# Nanobody substitutions against a DUF5615 protein

This site posed the problem of covering a hydrophobic patch bordered by charges. On the target, a DUF5615 domain-containing protein from Acidobacteriota, leucines and tyrosines from helices and strands lay among acidic and basic side chains. A binder had to bury the former without stranding the latter.

Target sequence: MNIRFQADNDLKFGIVKAVRRREPAIAFASAQEAGLEGISDPDLLDRAASENRILVSHDRRTMLEHFRAHLAAGKSSPGVLIVSQGAPIGLVAEAIVYIWSLADPQELRNQAYYLPSLSRHVFAR

Starting nanobody (VHH): DVQLQESGGGLVQAGGSLRLSCAASGSISDFLIVGWWRQAPGKEREFVARIFKGRTTRLADSVKGRFTISIDSAENTLALQMNRLKPEDTAVYYCFAFFGRGYWGQGTQVTVSS

A model of the two together, with the target as the first chain:
Amino acid sequence: MNIRFQADNDLKFGIVKAVRRREPAIAFASAQEAGLEGISDPDLLDRAASENRILVSHDRRTMLEHFRAHLAAGKSSPGVLIVSQGAPIGLVAEAIVYIWSLADPQELRNQAYYLPSLSRHVFAR
Amino acid sequence: DVQLQESGGGLVQAGGSLRLSCAASGSISDFLIVGWWRQAPGKEREFVARIFKGRTTRLADSVKGRFTISIDSAENTLALQMNRLKPEDTAVYYCFAFFGRGYWGQGTQVTVSS
Repeated sequence: MNIRFQADNDLKFGIVKAVRRREPAIAFASAQEAGLEGISDPDLLDRAASENRILVSHDRRTMLEHFRAHLAAGKSSPGVLIVSQGAPIGLVAEAIVYIWSLADPQELRNQAYYLPSLSRHVFAR
Repeated sequence: DVQLQESGGGLVQAGGSLRLSCAASGSISDFLIVGWWRQAPGKEREFVARIFKGRTTRLADSVKGRFTISIDSAENTLALQMNRLKPEDTAVYYCFAFFGRGYWGQGTQVTVSS
């Protein structure tokens, strides 16, 4: 099964467009297409997990805290990608395409990574 | 900037072996994704093999069982051991590294004669 993605409400749509242009085979749902208006972070995490989609977000602060709570509640996730607001769209899109084609899904499961660096986030106690 | 330089290409008869090396200007074990792509004349660049997070490997179906990818930490190189070479393996082989962005080497020619 190929890796699939879900953009949250605050992710620049230019990123979704750039990914789709580079590789049309990638399943990357925009927030508008998925009807995510007004959704809370906990509900979004649940929905992305139920649809087996990696959640892509600019919101490193509150999204990571909600992700921590999601995991602490015994729930799983395909993963979360946190994109820097200032990151060039082309580099972010390139990273996502490389993740889609080359990443091991087990390495991403229940993990949060930053883009474009793809460094792993380590939760504090 | 990361600089990548391939070596080890050449002419070999079918059934033979070659070992490609890729030297990097930074510590290659720190790269998130390192790998090999190849491009035959008139074709698009295609995936051959990669190492993800210095741990898990993937090889293209066409080379599984024949090629092995590894990192040599002592030499700071990425290696591709190519065994039982076939004429269809003839291509320019490119080293690739992802570290914040993608970096490509200049390529090394591999030619497999029948």

Residues are numbered sequentially along each chain, not by an antibody scheme. None of these nanobodies was made or assayed, so all structures and binding effects are predictions.

In the starting model, the binder's I33, W37, F47, R50 and R58 surrounded target L102. Its CDR2 reached target E107 and Y113, while CDR3 lay against target L91, A95 and Y98. Each variant was built on the best design so far and compared with it.

## 1. R58→V

R58→V in CDR2 was expected to reduce affinity, and it was not kept. The arginine had hydrogen-bonded to the backbone of target S101 and A103 and rested against target L102. The variant could not be placed reliably, but valine is short and uncharged, and probably could not reach this stretch of the target.

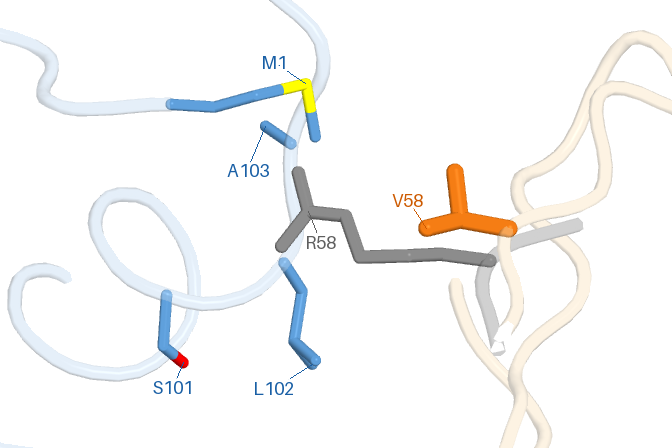
R58→V near target S101, L102 and A103, with the old side chain in gray, the new one in orange and target residues in blue. In every panel, a dashed line is a polar contact in that particular model; the text goes by what most predictions agree on, which may be fewer bonds.

## 2. F52→E

Predicted binding was much weaker with F52→E, also in CDR2. The phenylalanine had lain against target A103 and E107. No dependable binding geometry emerged for the glutamate, which plausibly suffered both from losing the ring and from bringing a negative charge near target E107. F52 stayed.

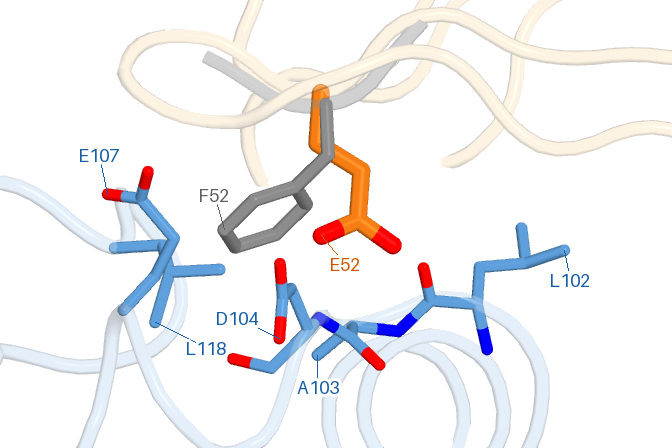
F52→E laid onto the earlier design's pose, near target A103, D104 and E107.

## 3. R58→K

R58→K was predicted to be harmless but no improvement, so arginine was retained. Lysine lost the backbone hydrogen bonds and only grazed target S101. Elsewhere, binder F52 gained contact with target D104, and binder K53 formed a salt bridge with target E107, which may have compensated. Set beside valine, this suggested that a long, positive side chain mattered more than those particular bonds.

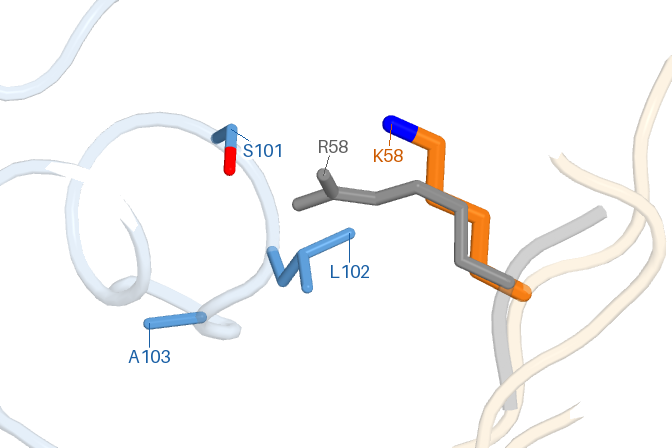
R58→K beside target S101, L102 and A103.

## 4. F96→L

The CDR3 substitution F96→L was predicted to be harmful and was dropped. The phenylalanine had packed against Y98 on a target helix. The variant's placement was uncertain, but leucine, though also hydrophobic, may lack the reach and flat face needed to meet that tyrosine.

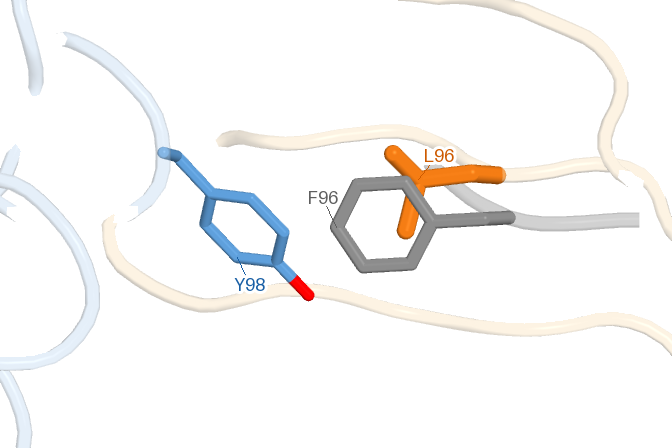
F96→L next to target Y98.

## 5. F52→L

With F52→L, predicted binding was weaker, and phenylalanine again stayed. The model gave no trustworthy arrangement to compare with the ring's contacts at target A103 and E107. Leucine was less costly than glutamate had been, yet hydrophobicity alone seemed insufficient, pointing to a need for a broad aromatic surface.

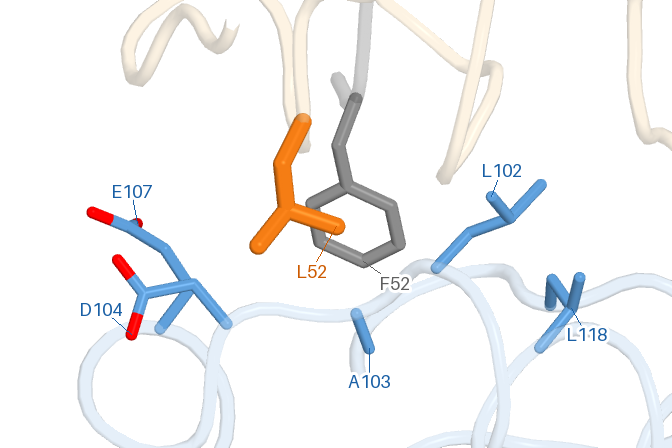
F52→L near target A103, D104 and E107.

## 6. I33→T and G102→Y

Together, I33→T in CDR1 and G102→Y in CDR3 were expected to reduce affinity, and neither was kept. Binder I33 had packed against target L102, while binder G102 had just brushed target E94. Threonine offers less nonpolar surface, and tyrosine adds bulk where there had been no side chain. Either could have been responsible, and the complex was too uncertain to tell.

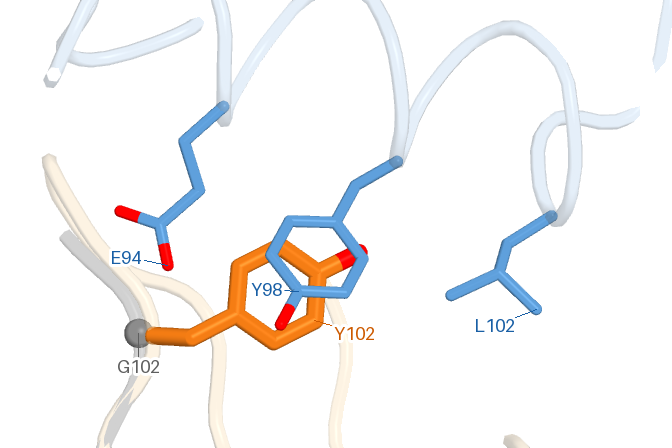
G102→Y laid onto the earlier design's pose, near target E94, Y98 and L102.

## 7. G102→E

G102→E was predicted to be harmful, so glycine remained. The slight contact with target E94 gave way to a complex that could not be modelled with confidence. Repulsion between the two glutamates was one possible cause, and a general lack of room for a side chain was another.

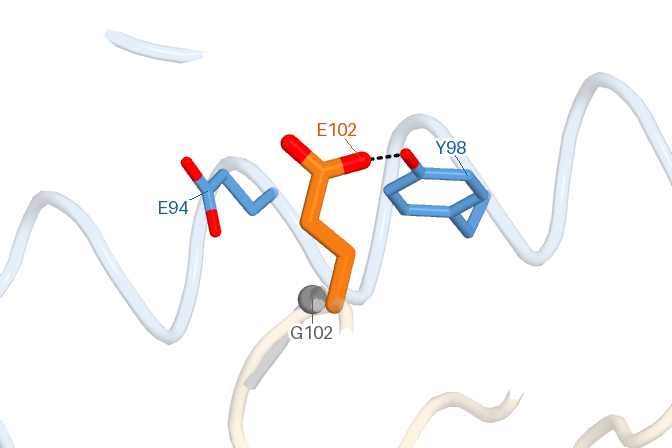
G102→E near target E94 and Y98.

## 8. F52→R

Predicted binding weakened with F52→R, which was discarded. In principle, arginine could pair with target E107, which the phenylalanine had packed against along with A103, but no reliable pose supported this. A complementary charge apparently did not make up for the aromatic ring.

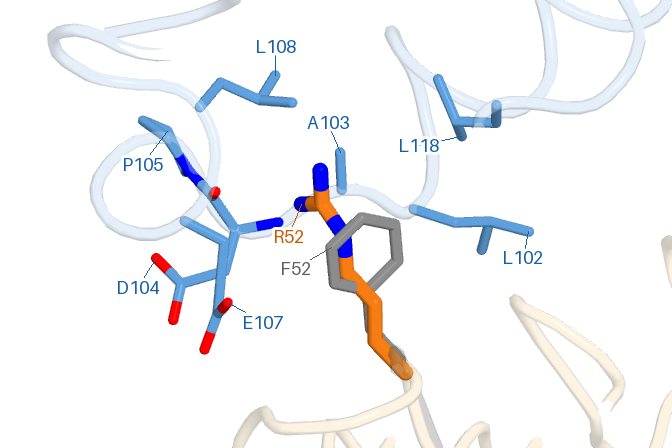
F52→R laid onto the earlier design's pose, near target A103, D104, E107 and L108.

## 9. K53→D

K53→D in CDR2 was expected to enhance affinity, and the variant became the best design so far. Lysine had simply leaned on target Y113. Aspartate kept that packing, added a hydrogen bond to the tyrosine and formed a salt bridge with target R120. The charge reversal probably helped because this strand region offered a positive partner, unlike the acidic area around target E107.

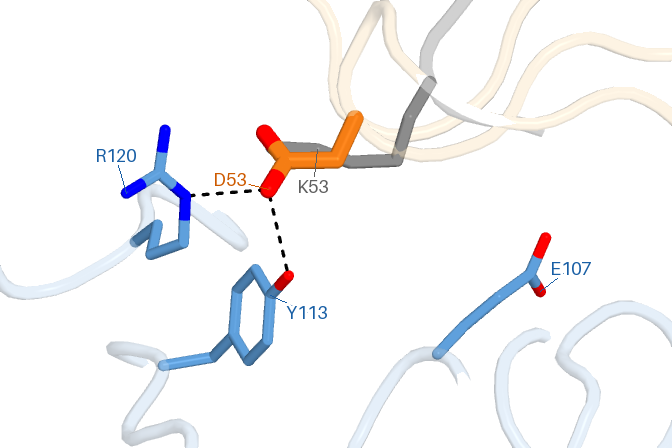
K53→D with target E107, Y113 and R120.

## 10. T56→S

T56→S in CDR2 was predicted to be harmless, with no gain, and was not carried forward. Both threonine and serine hydrogen-bonded to target E107 and packed against it. The shared hydroxyl seemed to be the useful part, with threonine's methyl group adding little.

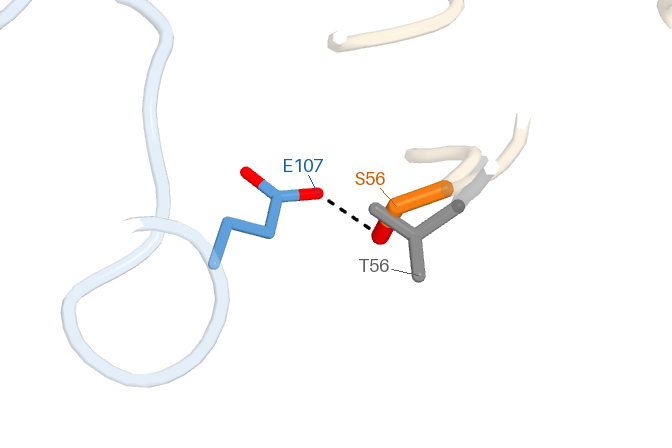
T56→S beside target E107.

## 11. F98→K

F98→K in CDR3 was expected to reduce affinity sharply and was rejected. Binder F98 had sat against target A95, Y98 and L118. Lysine kept those neighbours and even gained a salt bridge with target E94. The likely cost was drawing a charged group out of water into largely nonpolar surroundings, which an ion pair need not repay.

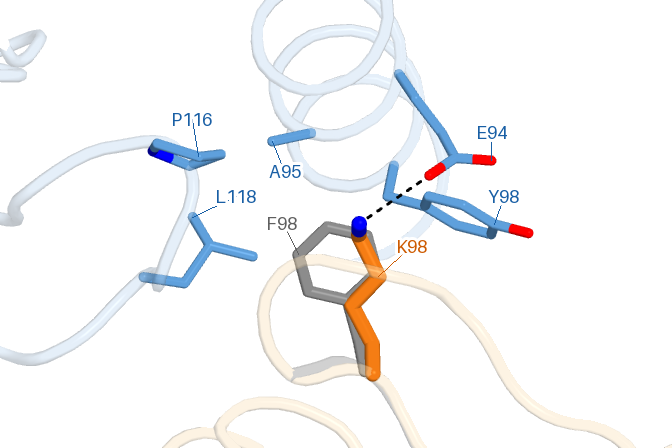
F98→K among target E94, A95, Y98 and L118.

## 12. F99→P and G100→D

Predicted binding was stronger with F99→P and G100→D in CDR3, and both entered the best design so far. Binder F99 had only skimmed target S117, while binder G100 had made a backbone-to-backbone hydrogen bond with target P116. That bond disappeared. The proline lightly touched target P116, S117 and L118, and the aspartate grazed target L91, P116 and L118.

These contacts did not explain the gain. A stiffer loop was one possibility, but neither substitution could be credited separately.

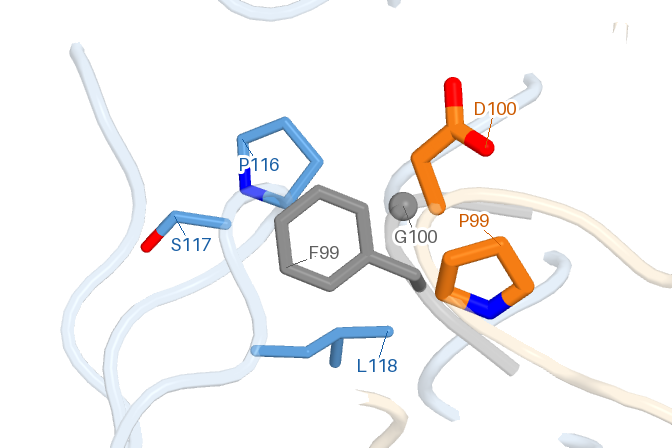
F99→P and G100→D near target P116, S117 and L118.

## 13. R50→G and T56→K

The CDR2 pair R50→G and T56→K was predicted to be very harmful and was not kept. Binder R50 had hydrogen-bonded to the backbone of target L102 and formed salt bridges with target D104 and E107, while binder T56 had hydrogen-bonded to E107. The variant found no convincing fit. Removing the arginine and the hydroxyl presumably dismantled this polar network, though the blame could not be divided.

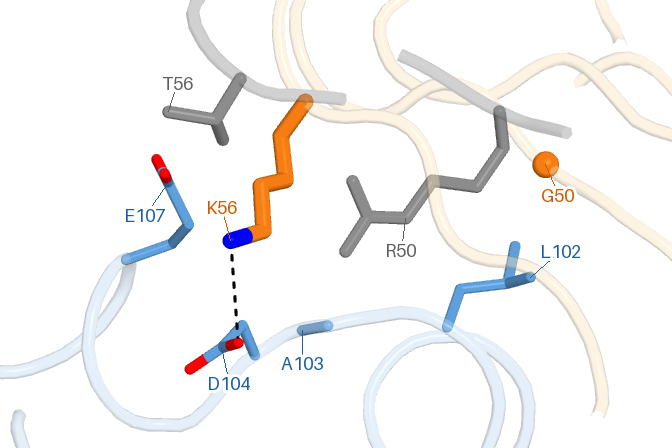
R50→G and T56→K near target L102, A103, D104 and E107.

## 14. F98→L

F98→L was expected to enhance affinity greatly, giving a new best design so far. The phenylalanine had been in contact with target E94, A95, Y98 and L118, whereas leucine met only Y98 and L118. Contacts alone therefore did not account for the improvement. A smaller side chain may have relieved crowding against the helix while, unlike lysine, keeping the spot nonpolar.

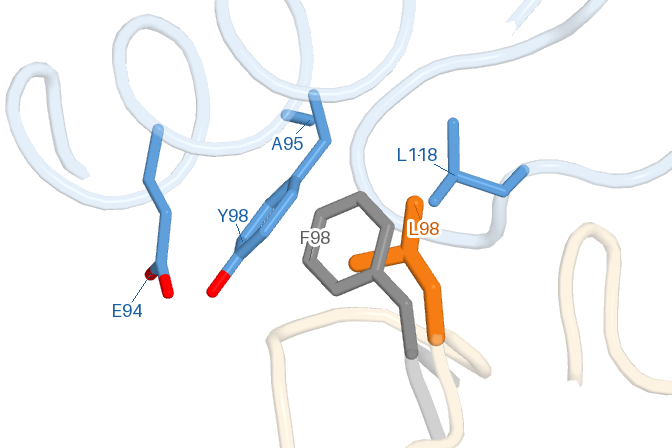
F98→L among target E94, A95, Y98 and L118.

## 15. I33→Y and L98→Y

With I33→Y and L98→Y, predicted binding became much weaker, and both were discarded. Binder I33 had rested on target L102, and binder L98 on target Y98 and L118. The variant had no well-defined placement. Large rings with polar tips may have overfilled spaces suited to aliphatic side chains, but either substitution could have caused the loss.

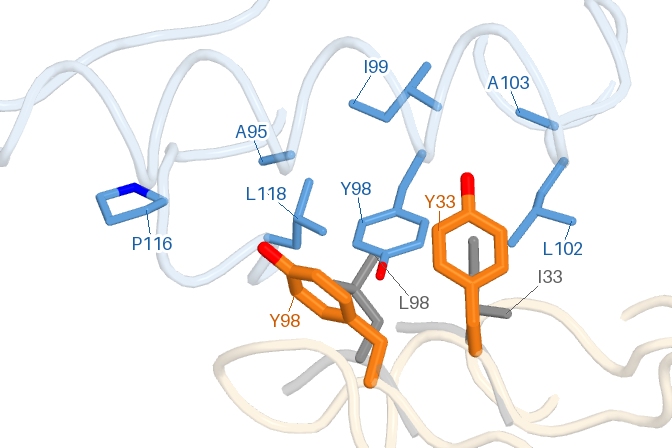
I33→Y and L98→Y near target Y98, I99, L102 and L118.

## 16. G102→F

G102→F was predicted to be harmful, and glycine stayed. Phenylalanine preserved this position's backbone hydrogen bond to target E94 and added packing on target Y98. However, binder F96 and L98 both lost contact with that tyrosine, and F96 met target L102 instead. The new ring seemed to displace existing packing. Together with the glutamate result, this suggested that the position was best left without a side chain.

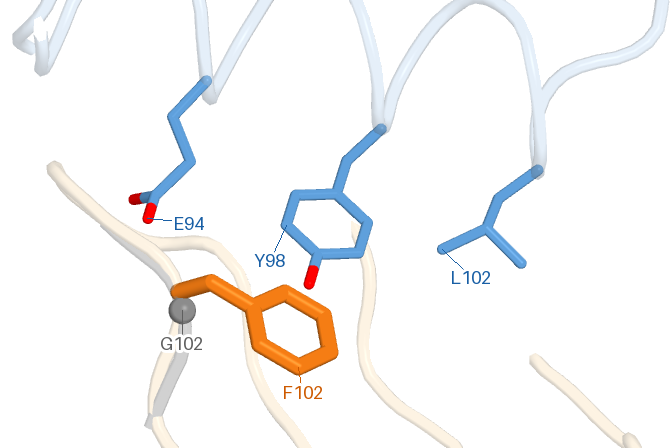
G102→F with target E94, Y98 and L102.

## 17. F52→W

Predicted binding was essentially unchanged by F52→W, so it was not adopted. Phenylalanine by now contacted target A103, E107, L108 and Y113. Tryptophan kept these, reached target I99 and hydrogen-bonded to Y113, while binder G102 lost its backbone bond to target E94. Gains and losses may have cancelled. The tolerance of tryptophan supported an aromatic preference here.

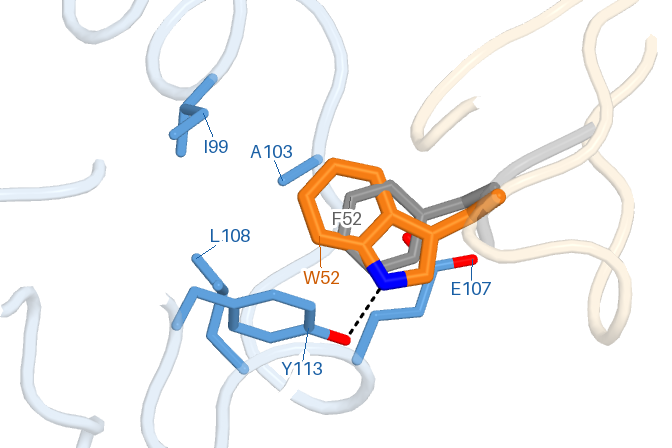
F52→W among target I99, A103, E107, L108 and Y113.

## 18. F96→Y

F96→Y was expected to reduce affinity substantially and was rejected. The ring still packed against target Y98, but binder R58 lost its packing on target L102, and binder G102 lost its bond to target E94. The added hydroxyl may have been hard to bury and shifted the interface. Since leucine had also been unfavorable, this position appeared to need a ring without a polar tip.

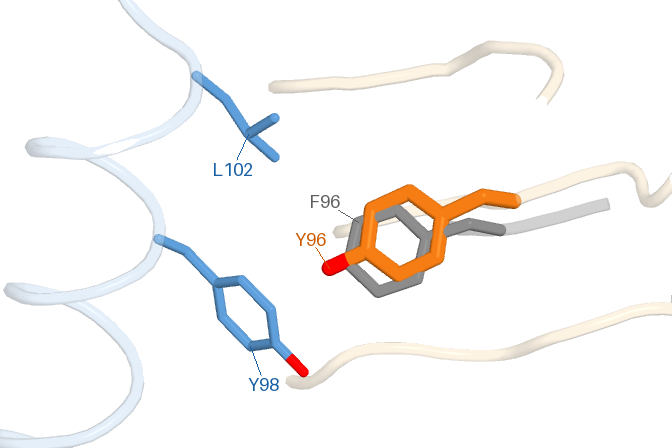
F96→Y near target Y98 and L102.

## 19. L32→N

L32→N in CDR1 was predicted to be strongly harmful, and leucine was kept. It had packed against target I99, Y113 and L118. Asparagine retained only L118, adding a hydrogen bond to its backbone. Binder I33 also gained contact with target L118, while binder G102 lost its bond to target E94. The new hydrogen bond was probably poor compensation for uncovering a hydrophobic cluster.

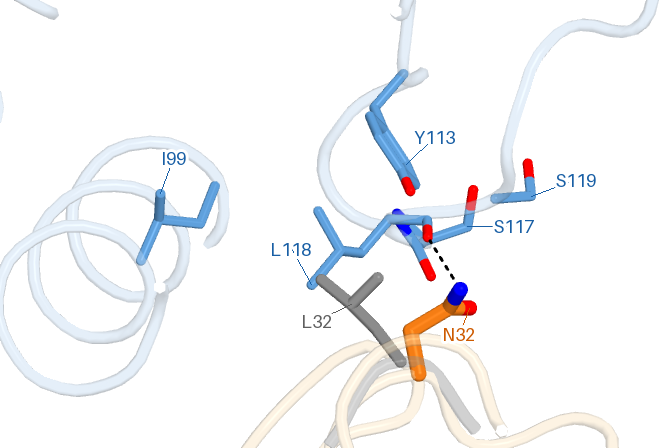
L32→N among target I99, Y113 and L118.

## The best design

The best design overall came from variant 14 and carried K53→D, F98→L, F99→P and G100→D. Its predicted binding was much stronger than that of the starting nanobody, and its interface was modelled with confidence.

Final sequence: DVQLQESGGGLVQAGGSLRLSCAASGSISDFLIVGWWRQAPGKEREFVARIFDGRTTRLADSVKGRFTISIDSAENTLALQMNRLKPEDTAVYYCFALPDRGYWGQGTQVTVSS

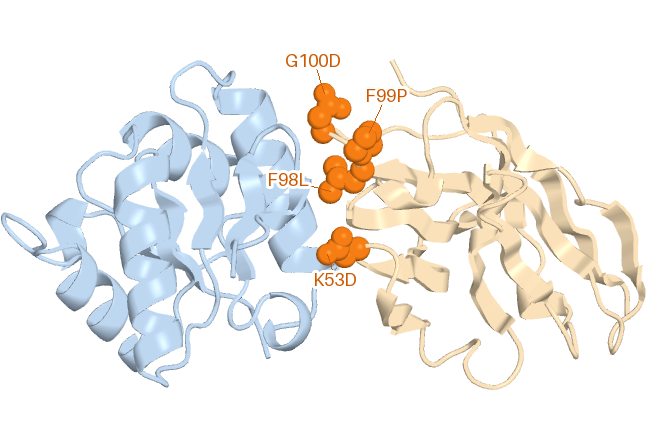
The final complex, with the target in pale blue, the binder in pale orange and the side chains that differ from the start as orange spheres.

## What this target wants from a binder

The predictions favored closely fitted nonpolar side chains over the hydrophobic patch. Binder L32 covered target I99, Y113 and L118, while binder F96 and L98 met target Y98. Leucine suited binder position 98 far better than phenylalanine, whereas position 96 preferred phenylalanine and position 52 accepted either phenylalanine or tryptophan. Binder I33 and W37 packed on target L102, although neither was varied alone.

Around the edge, the models favored matched charges. Binder R50 and R58 faced target D104 and the neighbouring backbone, with R50 also reaching target E107. Lysine was tolerated at binder position 58, and either threonine or serine served at 56. Aspartate at binder position 53 suited target Y113 and R120. Binder P99 and D100 were supported only as a pair.

The predictions argued against polar groups at binder positions 32, 96 and 98, nonaromatic residues at 52, a short hydrophobic residue at 58, and replacing the glycine at 102. A new hydrogen bond or salt bridge was favorable where it added to existing packing, as at binder position 53, but not where it came at the cost of a well-placed hydrophobic side chain.